The target was a DUF7448 domain-containing protein from Enterobacteriaceae.

Target sequence: MSVTVINEMLGHTFKEVVKNENDELVFRGDYSRGAWGTVFTFFHFQEGCEKVWIEDIVGDLDDLKDEPLTEAEVVTEECDVGEGHQTWSFFKFGTSKGCVVVRWCGESEGFYSECVSLKRELTDVFDF

Starting minibinder sequence: SPVDPKTIEKVGEGMDFEDVVELFKKEVREAKKKNPNFSKADQKKMFQEMVAVYDAAEEAAAQ

Predicted complex (target, then binder):
């Protein structure tokens, strides 16, 4: 995940911020005309038998809605706290309403990526 | 509380987010040495407490 991609979220206002059934964190942009919205999705691209999941969300995701995002930061650490290889990815998001920290855990035998990727997409209004 | 009171005090005095993450990693490692049965639930409680203290310190500094 590139720092420039996460920094692109700064200043955006989101109408929806949700964790979905695939352990993806989705920020759906706010647009007033209903033609196109910017969607930011945090996800893991599966390579093999690794496991990557959201372990903790501290704060209220609804605090990230309806106000411009003023903080967006990621810190990634490799951890030996369990068996095998583990990666922890910590995301900090903030608006004037509050701050949310999301912790992703990745686990493998060391041969597969355990990272969290971020993609930005345009989507039309009927997808909301 | 599963977190060492001295650690909570350090976080409460103000830390960069990167330092909080490193400290959490260290705290989990030390907790597992003392108690091999230190669970995922214990880790979650520890993380929640450390982040709550961090957030409070950040808000105080912004005022």
């Amino acid at each position: 995940m590139s720092v420039t991609v996460i920094n692109e979220m700064l200043g955006h206002t989101f109408k929806e911020v949700v964790k979905n059934e695939n352990d993806e964190l989705v920020f759906r942009g706010d647009y007033s005309r209903g033609a196109w919205g910017t969607v930011f999705t945090f996800f893991h691209f599966q390579e093999g038998c690794e496991k990557v999941w959201i372990e903790d969300i501290v704060g209220d995701l609804d605090d990230l809605k309806d106000e411009p995002l003023t903080e967006a930061e990621v810190v990634t650490e490799e951890c030996d706290v369990g068996e095998g290889h583990q990666t922890w990815s910590f995301f900090k998001f903030g608006t004037s309403k509050g701050c949310v920290v999301v912790r992703w855990c990745g686990e493998s035998e060391g041969f597969y990526s355990e990272c969290v990727s971020l993609k930005r997409e345009l989507t039309d209004v009927f997808d909301f | 509380s599963p977190v060492d009171p001295k650690t909570i005090e350090k976080v409460g005095e103000g830390m960069d987010f990167e330092d909080v993450v490193e400290l959490f990693k260290k705290e989990v490692r030390e907790a597992k040495k003392k108690n091999p049965n230190f669970s995922k639930a214990d880790q979650k409680k520890m993380f929640q407490e450390m982040v709550a203290v961090y957030d409070a310190a950040e808000e105080a500094a912004a005022q």

All structures and effects on binding were computed from a model of the interface, and none was measured.

## Round 1: F24V

With F24V, affinity was predicted to fall far below that of the starting design, which served as the first template. Phe24, on the binder's second helix, had rested against the target's Trp88, Phe90 and Arg103. The valine variant could not be placed reliably, probably because its short side chain could not fill the space of a ring. The edit was discarded.

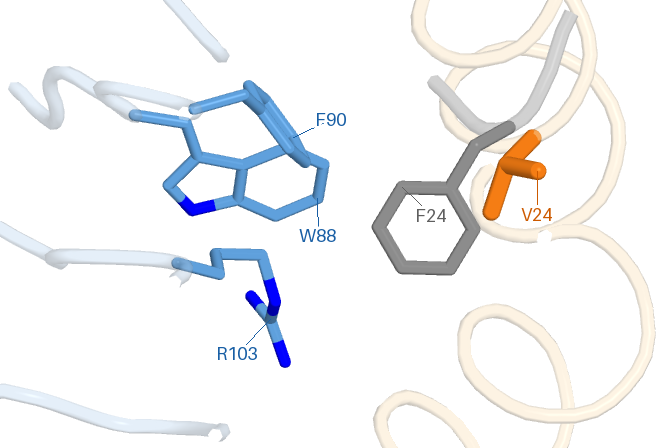
F24V overlaid on the template's pose, with the old side chain in gray, the new one in orange, and target residues Trp88, Phe90 and Arg103 in blue. The close-ups each come from a single predicted structure, whose polar contacts are dashed; the text follows the consensus of the predictions, so the two can differ.

## Round 2: F17D and K25Y

According to the structural model, F17D with K25Y greatly weakened binding. In helix 2, Phe17 had touched the target's Glu73, Val75, Phe90, Lys92 and Val101. Binder Lys25 had formed a salt bridge with target Glu77, hydrogen-bonded to the backbone of Glu78, and lain against Cys79 and Trp88.

No dependable binding arrangement emerged. Placing a charge on a partly nonpolar patch and removing a salt bridge were both plausible costs, but they could not be separated. The template was unchanged.

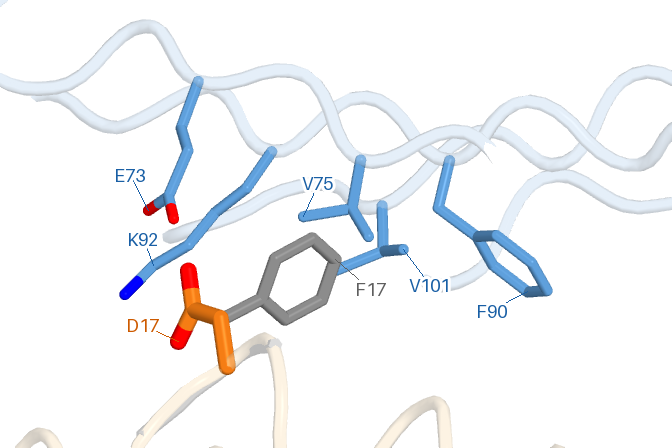
F17D overlaid on the template's pose, with target residues Glu73, Val75, Phe90, Lys92 and Val101.

## Round 3: Q48L

For Q48L, the predicted direction of binding was steeply downward. Gln48, in the binder's third helix, had only grazed target Val58, yet leucine left the binder's placement uncertain. So marginal a contact did not explain the loss. Glutamine was retained.

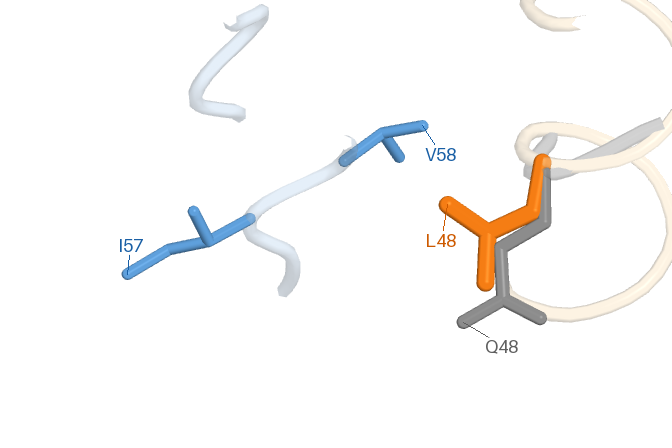
Q48L overlaid on the template's pose, with target residues Ile57 and Val58.

## Round 4: F47M

Predicted affinity after F47M stood above that of the template. Phe47, in helix 3, had contacted the target's Asp56, Val58, Phe90, Val101 and Arg103. Methionine kept all but Arg103, while binder Asp55 gained a contact with target Cys99. A flexible, nonpolar chain may have settled against the target's strands more easily than a rigid ring. This variant became the template.

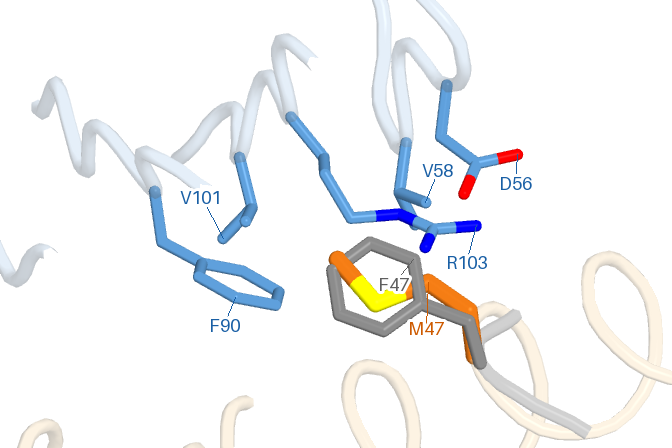
F47M among target residues Asp56, Val58, Phe90, Val101 and Arg103.

## Round 5: E18D

With E18D, affinity was expected to drop sharply. Glu18, in helix 2, had leaned on target Val75, and the aspartate variant had no well-defined position on the target. Because the charge was conserved, the likelier cause was the missing methylene group, which shortens the side chain and makes it less suited to a helix. The edit was not kept.

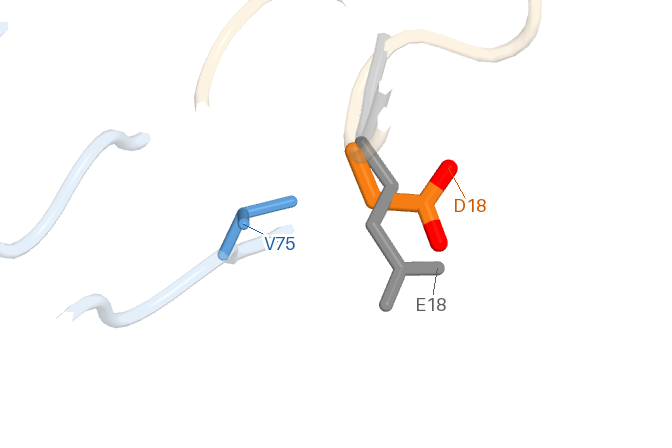
E18D beside target residue Val75.

## Round 6: K44E

The model indicated that K44E decreased binding. Lys44, in helix 3, had lain against target Glu55 and donated a hydrogen bond to its backbone. Glutamate could not donate that bond, and it brought a negative charge close to the target's Glu55 and Asp56. Repulsion from this acidic patch probably contributed, and the template kept its lysine.

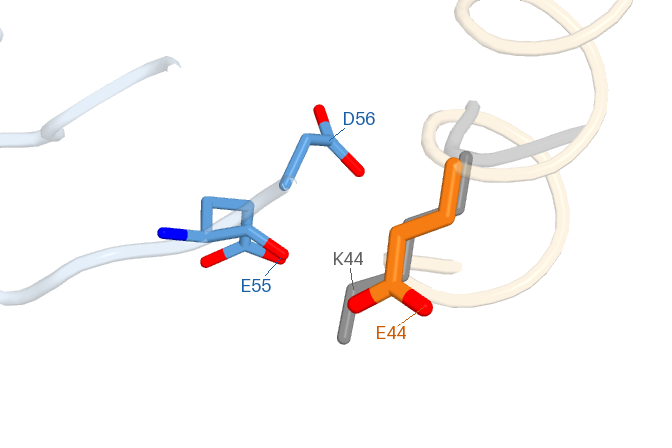
K44E beside target residues Glu55 and Asp56.

## Round 7: M47Y and D55A

Together, M47Y and D55A sent computed binding far downward. In helix 3, Met47 had fitted against the target's Asp56, Val58, Phe90 and Val101, while binder Asp55 had met target Cys99. The variant yielded no trustworthy complex. Tyrosine may have crowded its site, or alanine may have given up a useful contact, but this pairing isolated neither effect. Both edits were dropped.

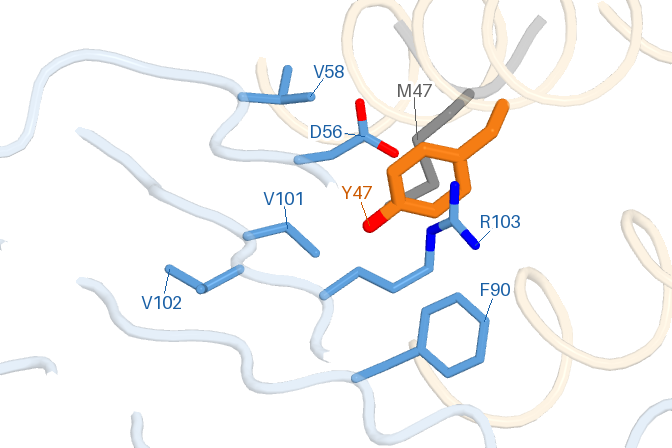
M47Y among target residues Asp56, Val58, Phe90, Val101, Val102 and Arg103.

## Round 8: K40R

Modelled affinity after K40R exceeded the template's. Lys40, in helix 3, had scarcely reached the target's Trp53 and Glu55, whereas arginine lay against Glu55 and formed a salt bridge with it. Its longer reach and broad charged group probably suited this acidic patch. Binder Lys44 also gained a salt bridge with target Asp56, and binder Phe17 a contact with target Phe91. K40R joined F47M in the template.

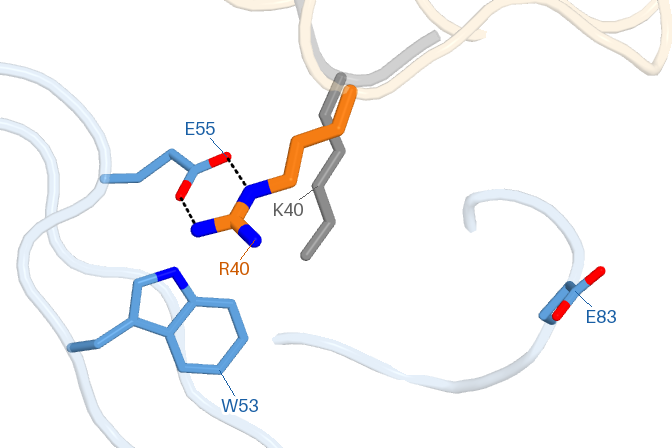
K40R near target residues Trp53, Glu55 and Glu83.

## Round 9: E22K

With E22K, affinity was predicted to stay about where it was. Glu22, in helix 2, had held its negative charge near target Glu77, and lysine replaced that mismatch with a packing contact. Binder Met47 also regained the target's Val58, Val101 and Arg103, which it no longer touched in the template.

However, binder Arg40 lost its packing with target Glu55, binder Gln43 its packing with target Trp88, and binder Lys44 its salt bridge with target Asp56. The gains and losses may have cancelled, and the template was left as it was.

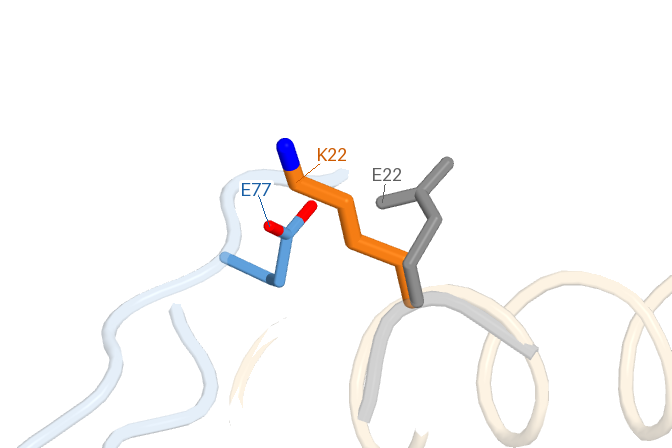
E22K beside target residue Glu77.

## Round 10: V51L

In the structural model, V51L weakened binding severely. Leucine touched the same target residues, Val58 and Val101, as valine had from this site in helix 3. Elsewhere, binder Arg40 shifted its packing from target Glu55 to Trp53, and target Arg103 lost contact with binder Phe24 while gaining Met47. These shifts suggested that the larger side chain had disturbed an already close fit. Valine was retained.

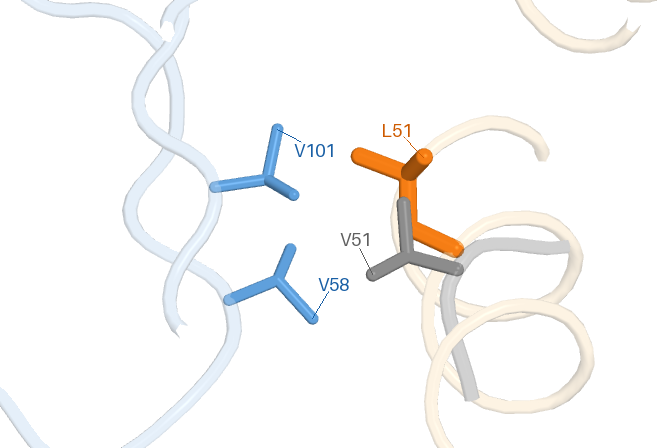
V51L beside target residues Val58 and Val101.

## Round 11: F17N and K25H

For F17N with K25H, the predicted change in binding was large and downward. Binder Phe17 had covered the target's Glu73, Val75, Phe90, Phe91, Lys92 and Val101. Binder Lys25 had paired with target Glu77 and touched Cys79 and Trp88. The variant could not be positioned with any certainty. Asparagine is small and polar, and histidine is shorter than lysine and mostly uncharged, so either could have been responsible. Neither was carried forward.

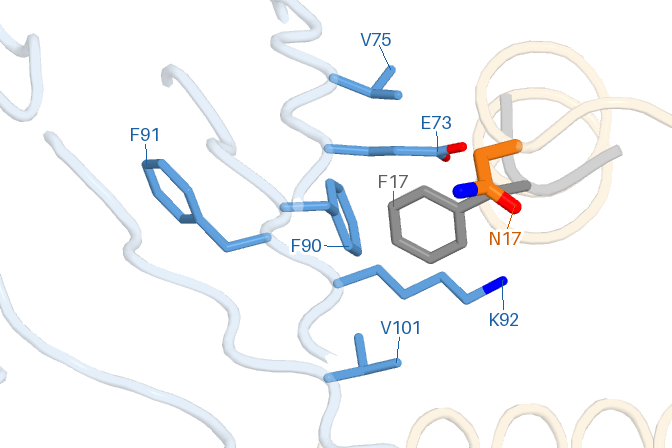
F17N overlaid on the template's pose, with target residues Glu73, Val75, Phe90, Phe91, Lys92 and Val101.

## Round 12: F17E

Computed affinity after F17E stood far below that of the template. The edit removed the ring that had spanned the target patch around Val75, Phe90 and Val101, and no reliable complex remained. Here a change at binder position 17 was sufficient by itself. As with aspartate and asparagine, a polar group was probably a poor substitute for a broad nonpolar surface, and target Glu73 may also have repelled the new charge. Phe17 stayed.

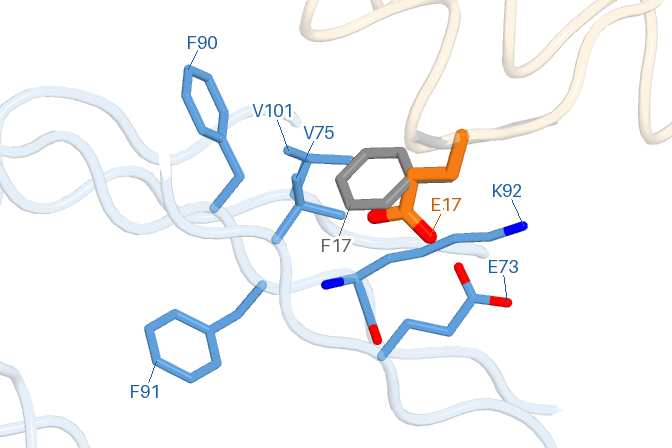
F17E overlaid on the template's pose, with target residues Glu73, Val75, Phe90, Phe91, Lys92 and Val101.

## Round 13: M47Y

With M47Y alone, affinity was expected to fall steeply. Binder Met47 had touched the target's Asp56 and Phe90 in this template, and tyrosine again left the binding mode unresolved, this time without D55A. Since phenylalanine had been accommodated in the starting design, the added hydroxyl was the likely difficulty, through either its bulk or the cost of burying it. Methionine was retained.

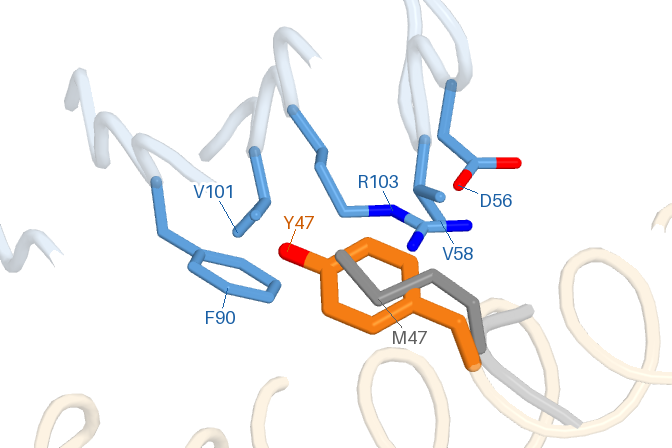
M47Y overlaid on the template's pose, with target residues Asp56, Val58, Phe90, Val101 and Arg103.

## Round 14: S39T and E58L

According to the model, S39T with E58L reduced binding. Binder position 39 lay in a loop and made no lasting target contact as either residue. Glu58, in helix 3, had formed a salt bridge with target Lys92 despite sitting near the like-charged Glu71, whereas leucine merely brushed Lys92. Losing the bridge may have outweighed the relief from repulsion, although an effect of the loop edit could not be excluded. The template did not change.

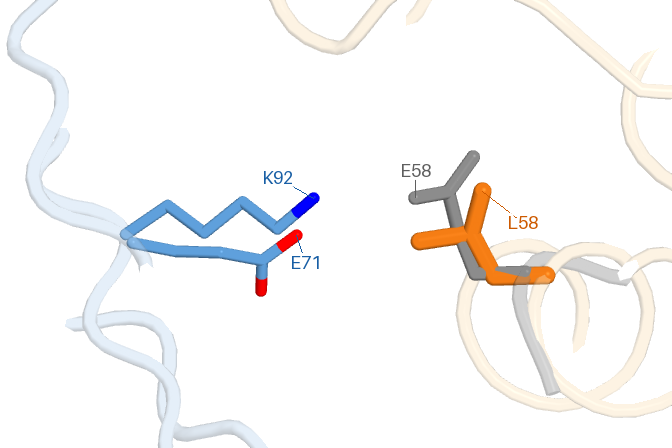
E58L near target residues Glu71 and Lys92.

## Round 15: V21R and V51A

V21R and V51A together moved predicted binding sharply downward. Val21, in helix 2, had sat against the target's Val75 and Phe90, and Val51, in helix 3, against the target's Val58 and Val101. The model found no convincing fit for the variant. Arginine brought bulk and charge to one nonpolar site, while alanine probably left a gap at the other. Their shares of the loss were unknown, and both were set aside.

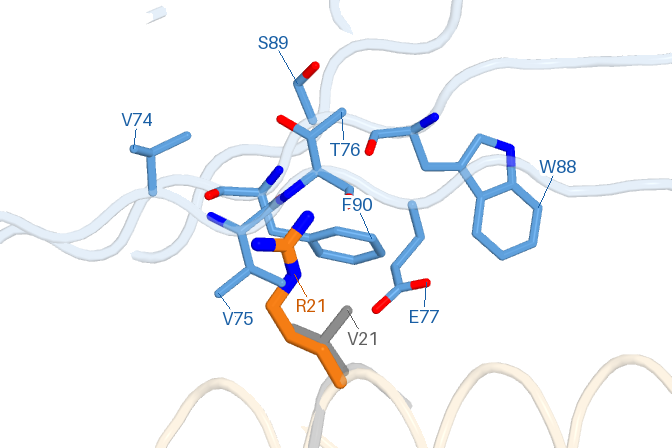
V21R overlaid on the template's pose, with target residues including Val75, Glu77, Trp88 and Phe90.

## Round 16: E22K and Q48A

Predicted affinity after E22K and Q48A stood above the template's. Binder Lys22 again replaced a like-charge encounter with packing against target Glu77. Binder Ala48, like the glutamine before it, hardly touched target Val58.

Because E22K alone had made little difference to the same template, the gain appeared to require Q48A, either by itself or in combination. The contacts did not show why, although alanine's strong preference for helices may have steadied helix 3. Both edits entered the template.

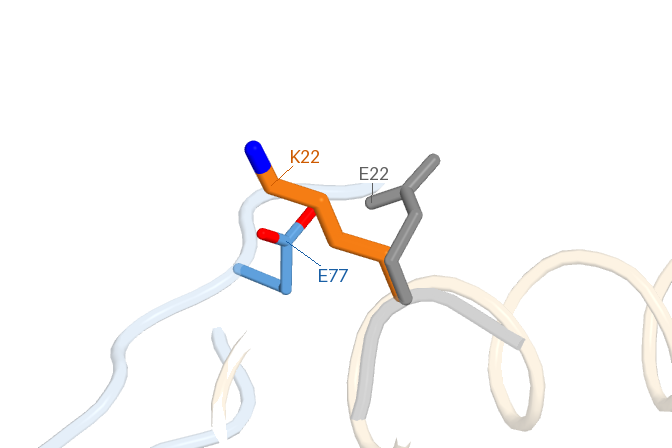
E22K next to target residue Glu77.

## Round 17: M47F

With M47F, affinity was predicted to decrease. Binder Met47 had contacted the target's Asp56 and Phe90, and the restored ring also reached Val58, Val101 and Arg103. As in round 4, the side chain with the wider contacts fared worse, suggesting that ease of fit mattered more here than coverage. Methionine was kept.

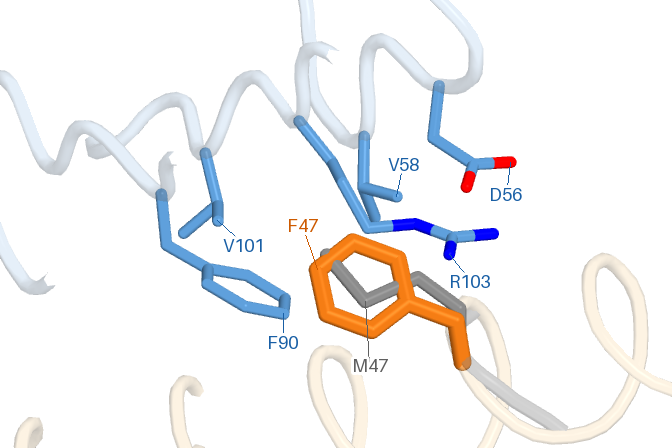
M47F among target residues Asp56, Val58, Phe90, Val101 and Arg103.

## The final design

The best design was the template from round 16, carrying E22K, K40R, F47M and Q48A. It was predicted to bind far better than the starting design, and its interface was modelled with confidence.

Final sequence: SPVDPKTIEKVGEGMDFEDVVKLFKKEVREAKKKNPNFSRADQKKMMAEMVAVYDAAEEAAAQ

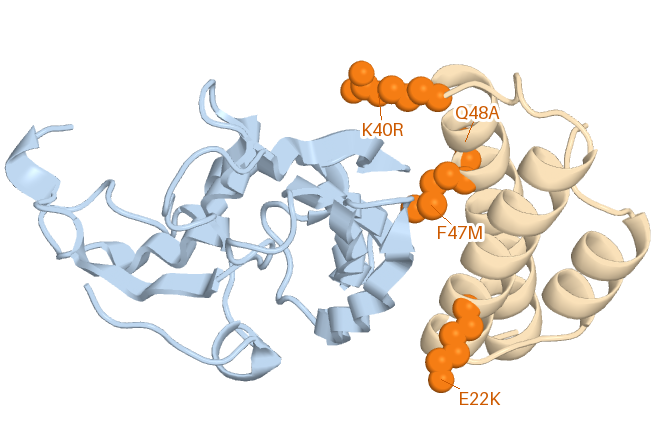
The whole final complex, with the target in pale blue, the binder in pale orange, and side chains that differ from the start as orange spheres.

## What the target asked of a binder

The predictions favored closely fitted nonpolar side chains laid across the target's strands. On the binder, this meant aromatic Phe17 over the target's Val75, Phe90 and Val101, aromatic Phe24 against its Trp88, Phe90 and Arg103, and compact valines at positions 21 and 51, although position 21 was never edited alone. Flexible methionine was preferred at position 47, and glutamate over the shorter aspartate at position 18.

Around this core, the favored design met acidic target residues with positive charges: binder Arg40 and Lys44 faced target Glu55 and Asp56, and binder Lys25 faced target Glu77. Binder Lys22 brought a predicted gain only alongside Ala48. Target Lys92 was held by a hydrogen bond from binder Tyr54 and a salt bridge from binder Glu58.

The binder changes that the predictions argued against were a polar or acidic residue at position 17, a small side chain at 24, a negative charge at 44, a ring at 47 (especially tyrosine), and leucine at 48 or 51.